User: The target is catechol 2,3-dioxygenase from Bradyrhizobium.

Target sequence: MLDDAPLTIGIDRVGLAVRDVALSRDFFCECLGWRTVEENQGYPAAFVSDGGGIVTLWQVEGLANCVPFNHRNNVGLRHLALKVANLGALEALHTRAAAWPGTVIELAPRRSSKGTKMRFMVREPGGTRIEFTCMAPAQ

Starting minibinder sequence: MSRAEILANASPEELARIAIQAGLSAYIAVMSFLEAGVSPEKMARALAFMGVDSLKPYKKYFERRGYSELYDELEALLKELKRKQ

Advisor: All structures and binding changes discussed here are computed predictions, with no measurement to confirm them.

User: With the starting design as the template, what does S25→Q/E35→L do?

Advisor: Binder S25, in a loop, rests against target G102. Binder E35, in helix 3, lies against target G62 and L63 and hydrogen-bonds to the backbone of L63 and A64. Predicted affinity decreases, and the variant has no reliable placement on the target. Leucine cannot make those hydrogen bonds, which may explain it, though either edit could be responsible.

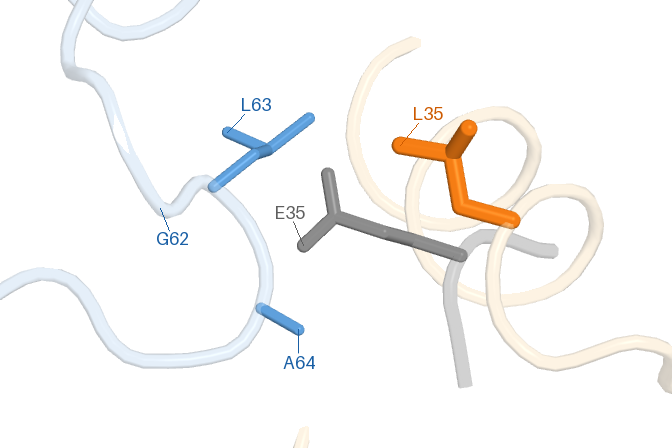
Binder edit E35→L beside target G62, L63 and A64, with the old side chain gray, the new one orange and target residues blue. Throughout, dashed lines are the polar contacts of just the one model drawn; the description keeps to bonds found in a majority of the models.

User: What about I28→W/R64→Q?

Advisor: Binder I28, in helix 3, sits against target R19, D20 and L23. Binder R64, in helix 5, forms a salt bridge with target D26, close to the positive R25. The modelled interaction gets much weaker, leaving the binding position uncertain. Tryptophan may be too bulky for the isoleucine's space, and glutamine cannot form a salt bridge, but their effects are not separated.

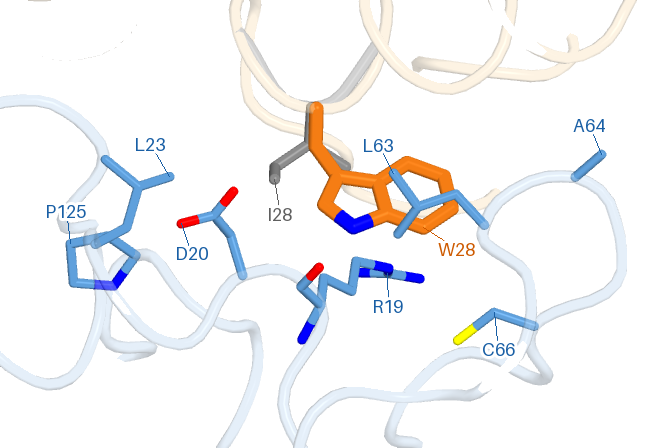
Binder I28→W, overlaid on the template's pose, with target R19, D20, L23, L63, A64, C66 and P125.

User: How does S32→N fare?

Advisor: Binder S32, in helix 3, touches target L63. Predicted affinity decreases sharply, and no dependable complex emerges. Asparagine is only modestly larger than serine, so the helix may approach this target loop too closely to allow a bigger side chain.

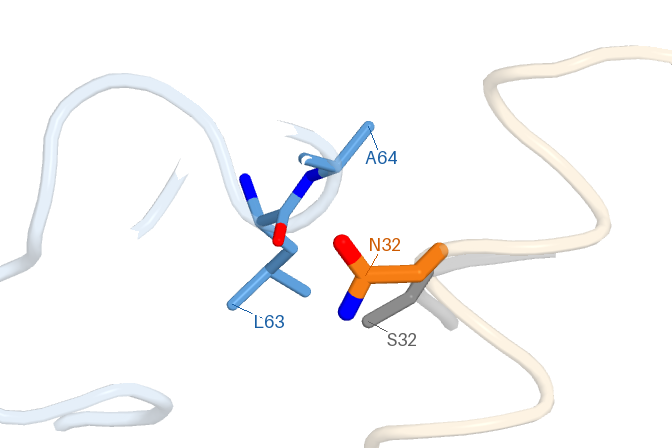
Binder S32→N, overlaid on the template's pose, beside target L63 and A64.

User: What happens with E35→V/Y58→N?

Advisor: Binder E35 bonds to the backbone of target L63 and A64. Binder Y58, in helix 5, lies against target L23 and P101 and hydrogen-bonds to the G102 backbone. The modelled interaction becomes far weaker, with no trustworthy arrangement of the chains. Valine lacks a polar tip and asparagine lacks tyrosine's ring and reach, so either could plausibly undo the fit.

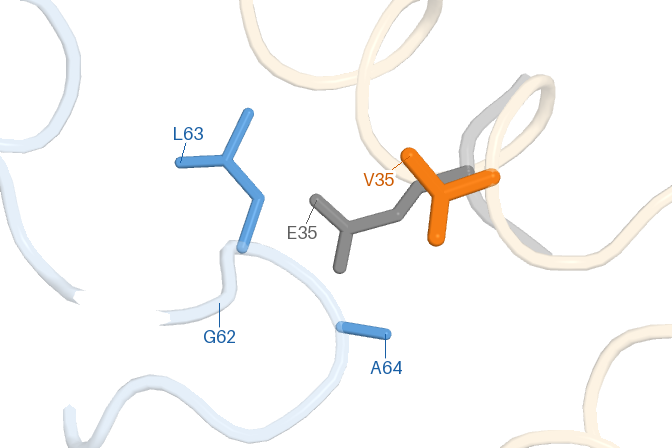
Binder E35→V, overlaid on the template's pose, near target G62, L63 and A64.

User: And Y61→H/K84→E?

Advisor: Binder Y61, in helix 5, covers target A22, L23 and D26 and hydrogen-bonds to D26. Binder K84, in helix 6, has no lasting target contact. There is a large decrease in predicted affinity, and the variant's placement is unresolved. The smaller, more polar histidine is the likelier cause because position 61 is in the interface, although the charge reversal at 84 cannot be excluded.

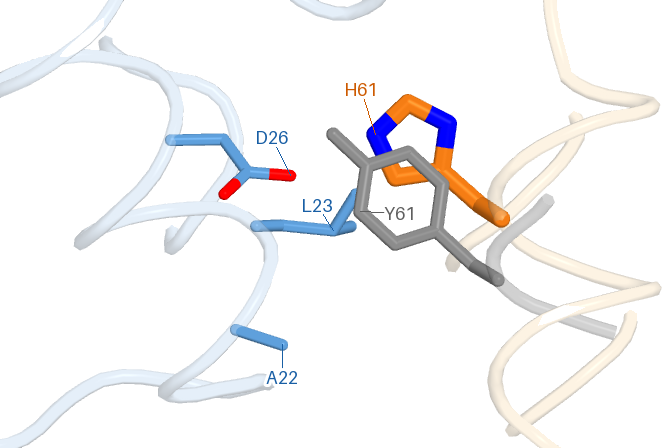
Binder Y61→H with target A22, L23 and D26.

User: What does Y58→K do?

Advisor: The ring of binder Y58 meets target L23 and P101, and the residue bonds to the G102 backbone. With this edit alone, the modelled interaction gets much weaker and has no well-defined geometry. Lysine can donate hydrogen bonds, but a flexible, charged chain is probably a poor substitute for a flat ring against leucine and proline.

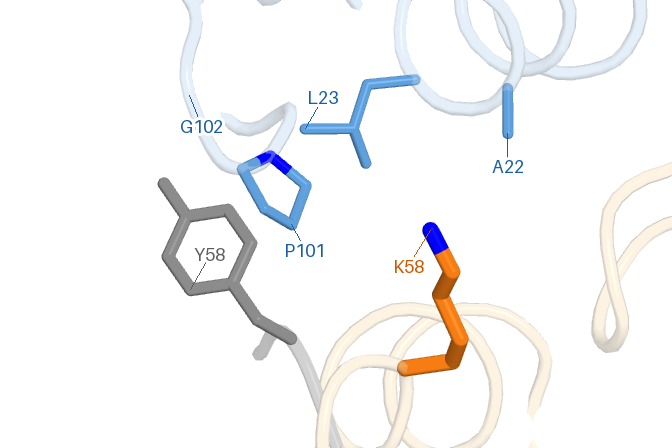
Binder Y58→K among target A22, L23, P101 and G102.

User: How about R64→E?

Advisor: Binder R64 pairs with target D26 while sitting near the like charge of target R25. Predicted affinity is essentially unchanged, so the template stays. E64 makes no steady target contact. Losing an attraction and a repulsion together may roughly cancel out. This tolerance also suggests, without proving it, that I28→W was the more damaging partner of R64→Q.

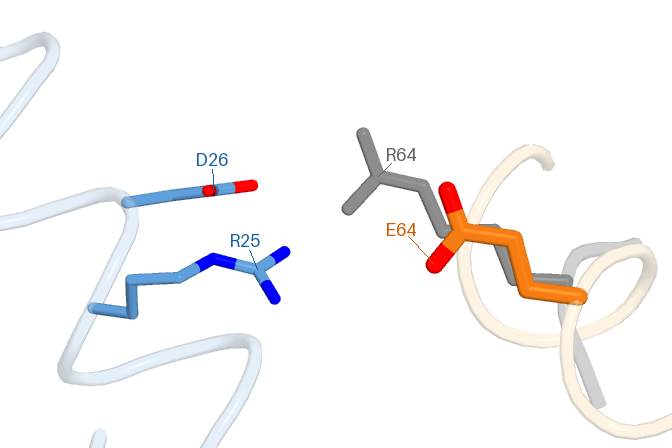
Binder R64→E near target R25 and D26.

User: What comes of R3→L/E35→Y?

Advisor: Binder R3, in helix 1, touches target N65, while binder E35 bonds to the backbone just before it, at L63 and A64. Predicted affinity decreases greatly, and the variant cannot be placed with confidence. Both edits put more hydrophobic side chains against the same target loop, and this pair alone cannot show which matters.

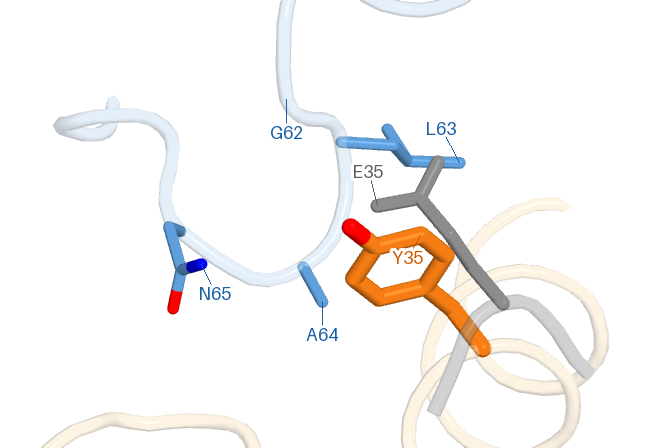
Binder E35→Y beside target G62, L63, A64 and N65.

User: And E35→Y by itself?

Advisor: Binder E35 has the same packing and backbone bonds at target G62 to A64, and binder R3 stays in place. Again the modelled interaction is far weaker, with no reliable placement, so this edit suffices for a large loss. Glutamate's compact tip can accept hydrogen bonds from backbone NH groups, an arrangement that tyrosine, like leucine and valine, probably cannot reproduce.

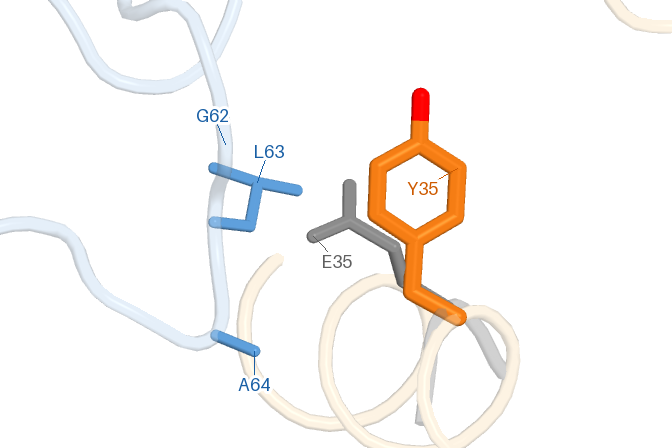
Binder E35→Y, overlaid on the template's pose, with target G62, L63 and A64.

User: What does S25→N/M31→L do?

Advisor: Binder S25 rests on target G102, and binder M31, in helix 3, only grazes target L63. Predicted affinity increases greatly, and this variant becomes the template. N25 keeps the G102 contact and adds a hydrogen bond to the target P125 backbone. L31 settles against L63, and binder Y27 gains contact with target D20. The amide's extra reach and the closer hydrophobic fit may both help, but neither edit can be credited alone.

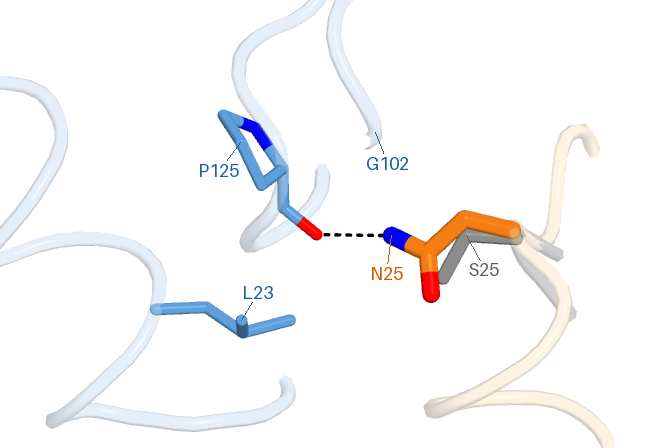
Binder S25→N with target L23, G102 and P125.

User: On that template, what about L24→E?

Advisor: Binder L24, in the loop before helix 3, lies against target R19. The modelled interaction gets stronger, so E24 joins N25 and L31 in the template. The glutamate itself only brushes R19 and shows no salt bridge. Instead, the backbone of binder G23 gains a hydrogen bond to R19, and binder R3 gains one to the target A64 backbone. Removing the leucine may let R19 approach the loop, perhaps helped by the negative charge.

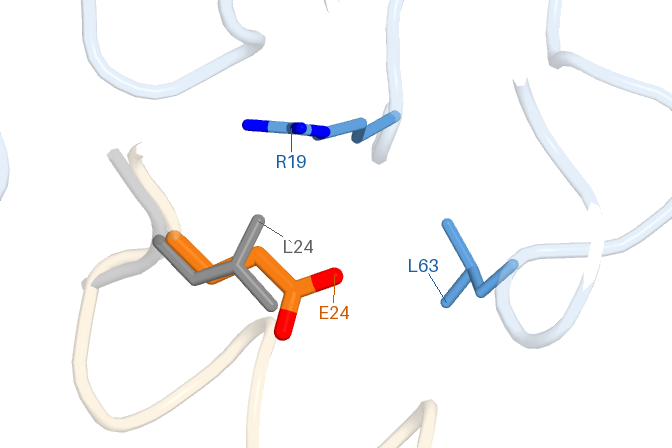
Binder L24→E with target R19 and L63.

User: How does E63→V/E69→K turn out?

Advisor: Binder E63, in helix 5, and E69, in helix 6, have no persistent target contacts. Predicted affinity stays about level, and the edits are not kept. V63 and K69 do not engage the target either, which probably explains why the shift in charge matters so little.

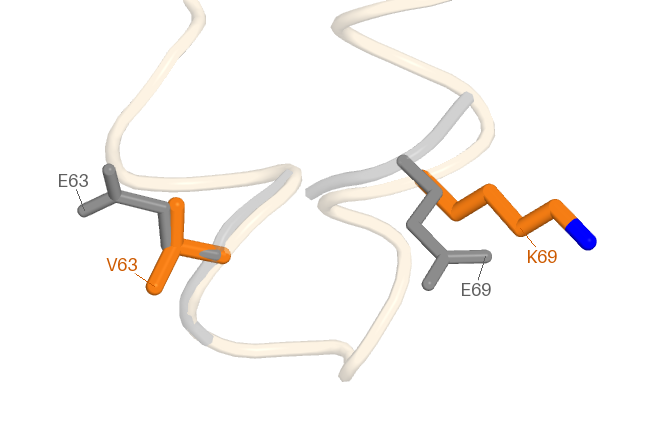
Binder E63→V/E69→K, with no target residue close enough to draw.

User: What about E35→Q/Y61→H?

Advisor: In the current template, binder E35 touches target L63 and bonds to the L63 and A64 backbone. Binder Y61 covers target A22, L23 and D26 and bonds to D26. The modelled interaction gets weaker, so the template stands. Q35 preserves the backbone bonds, now leaning on A64 rather than L63. H61 keeps the D26 bond and the A22 and L23 contacts but no longer packs against D26. A neutral amide may bond less strongly than a carboxylate, and a smaller ring covers less surface, so either could contribute.

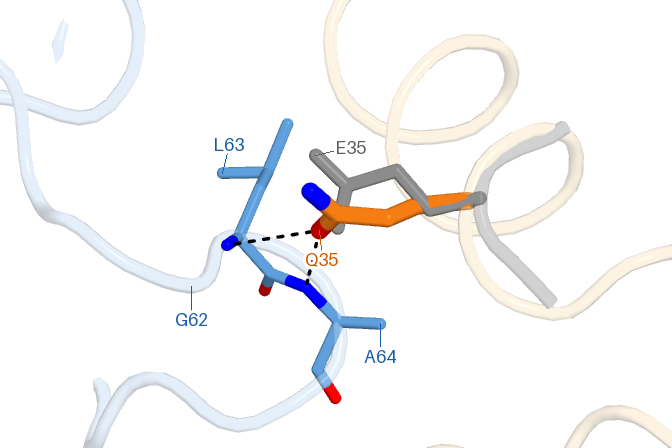
Binder E35→Q beside target G62, L63 and A64.

User: What happens with S32→W?

Advisor: Binder S32 sits against target L63. Predicted affinity decreases steeply. W32 touches L63 and bonds to its backbone, and binder E24 now packs against target R19 and forms a salt bridge with it. However, binder R3 and A4 lose their backbone bonds to target N65, and binder L7 loses contact with target A64. The large ring seems to pry helix 1 away from this loop, outweighing the gains. As with asparagine, the position appears short of room.

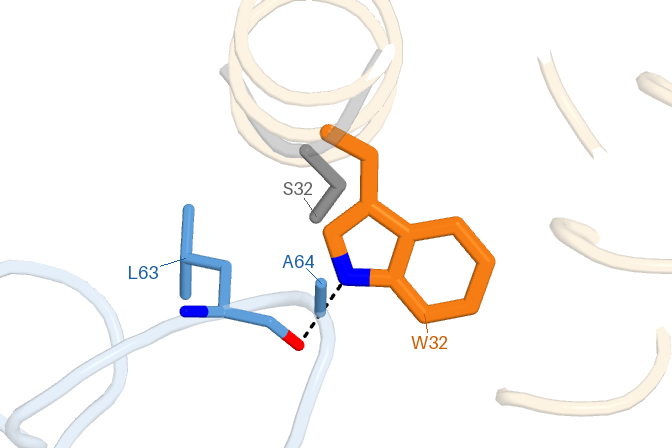
Binder S32→W next to target L63 and A64.

User: And K42→R?

Advisor: Binder K42, in helix 4, makes no regular contact with the target. The modelled interaction is about as strong as before, and the template keeps lysine. R42 has the same charge and also stays clear of the target, so it presumably offers nothing new.

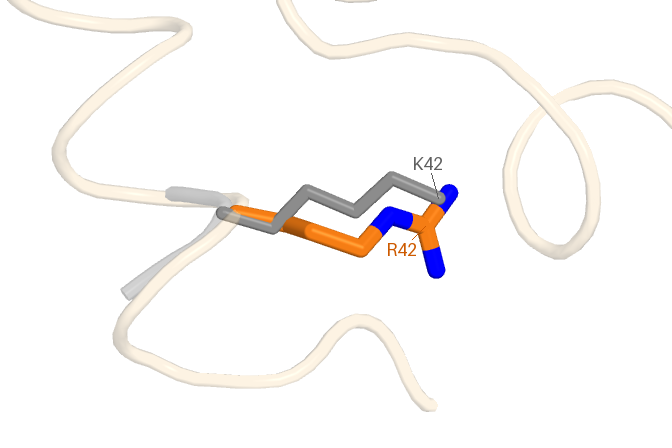
Binder K42→R, with no target residue near enough to show.

User: What does Q21→E do?

Advisor: Binder Q21, in helix 2, has no stable target contact. Predicted affinity holds roughly steady, and the edit is not carried forward. E21 finds no partner either, so the added charge is probably too far from the target to matter.

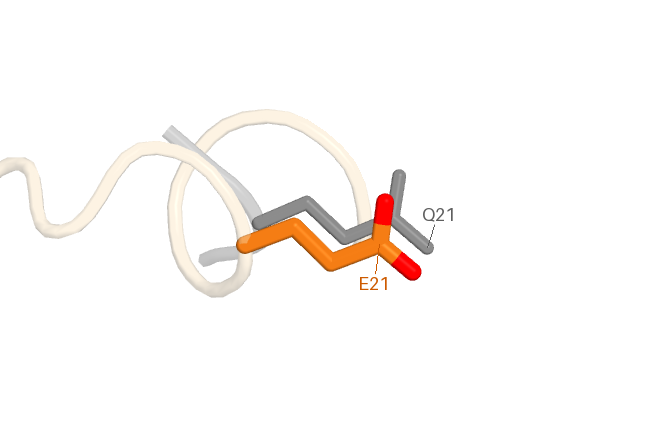
Binder Q21→E, with no target residue within drawing range.

User: Which design is best overall, and what does this target want from a binder?

Advisor: The best is the starting design with L24→E/S25→N/M31→L. Its predicted affinity is far higher than the start's, and its interface is modelled with confidence.

Final sequence: MSRAEILANASPEELARIAIQAGENAYIAVLSFLEAGVSPEKMARALAFMGVDSLKPYKKYFERRGYSELYDELEALLKELKRKQ

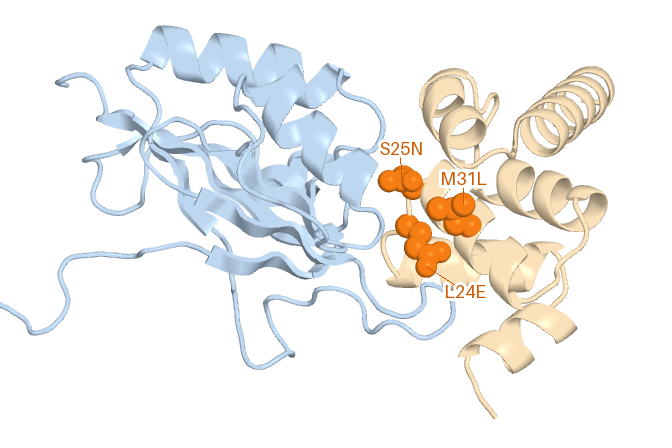
The whole final complex, with the target pale blue, the binder pale orange and side chains that differ from the start as orange spheres.

The predictions favor a close fit to the target loop from L63 to N65. That means glutamate at binder 35 to accept backbone hydrogen bonds, a small side chain such as serine at 32, and room for binder R3, A4 and L7 to reach the loop. Leucine at binder 31, against target L63, is favored together with asparagine at 25, which bonds to the target P125 backbone. Near target R19, glutamate is preferred to leucine at binder 24.

Around target L23, the predictions favor keeping binder Y27, I28, Y58 and Y61. The latter two tyrosines combine ring packing with hydrogen bonds to target G102 and D26, respectively. Evidence is direct for position 58, while 28 and 61 change only in paired edits. Binder K60 and R65 form salt bridges with the target's acidic residues but are untested, and the bridge from binder R64 appears dispensable.

The edits to avoid are larger side chains at binder 32, tyrosine and probably other hydrophobic residues at 35, loss of the ring at 58, and probably extra bulk at 28 or histidine at 61. The edits away from the interface, at binder 21, 42, 63 and 69, offer no predicted gain.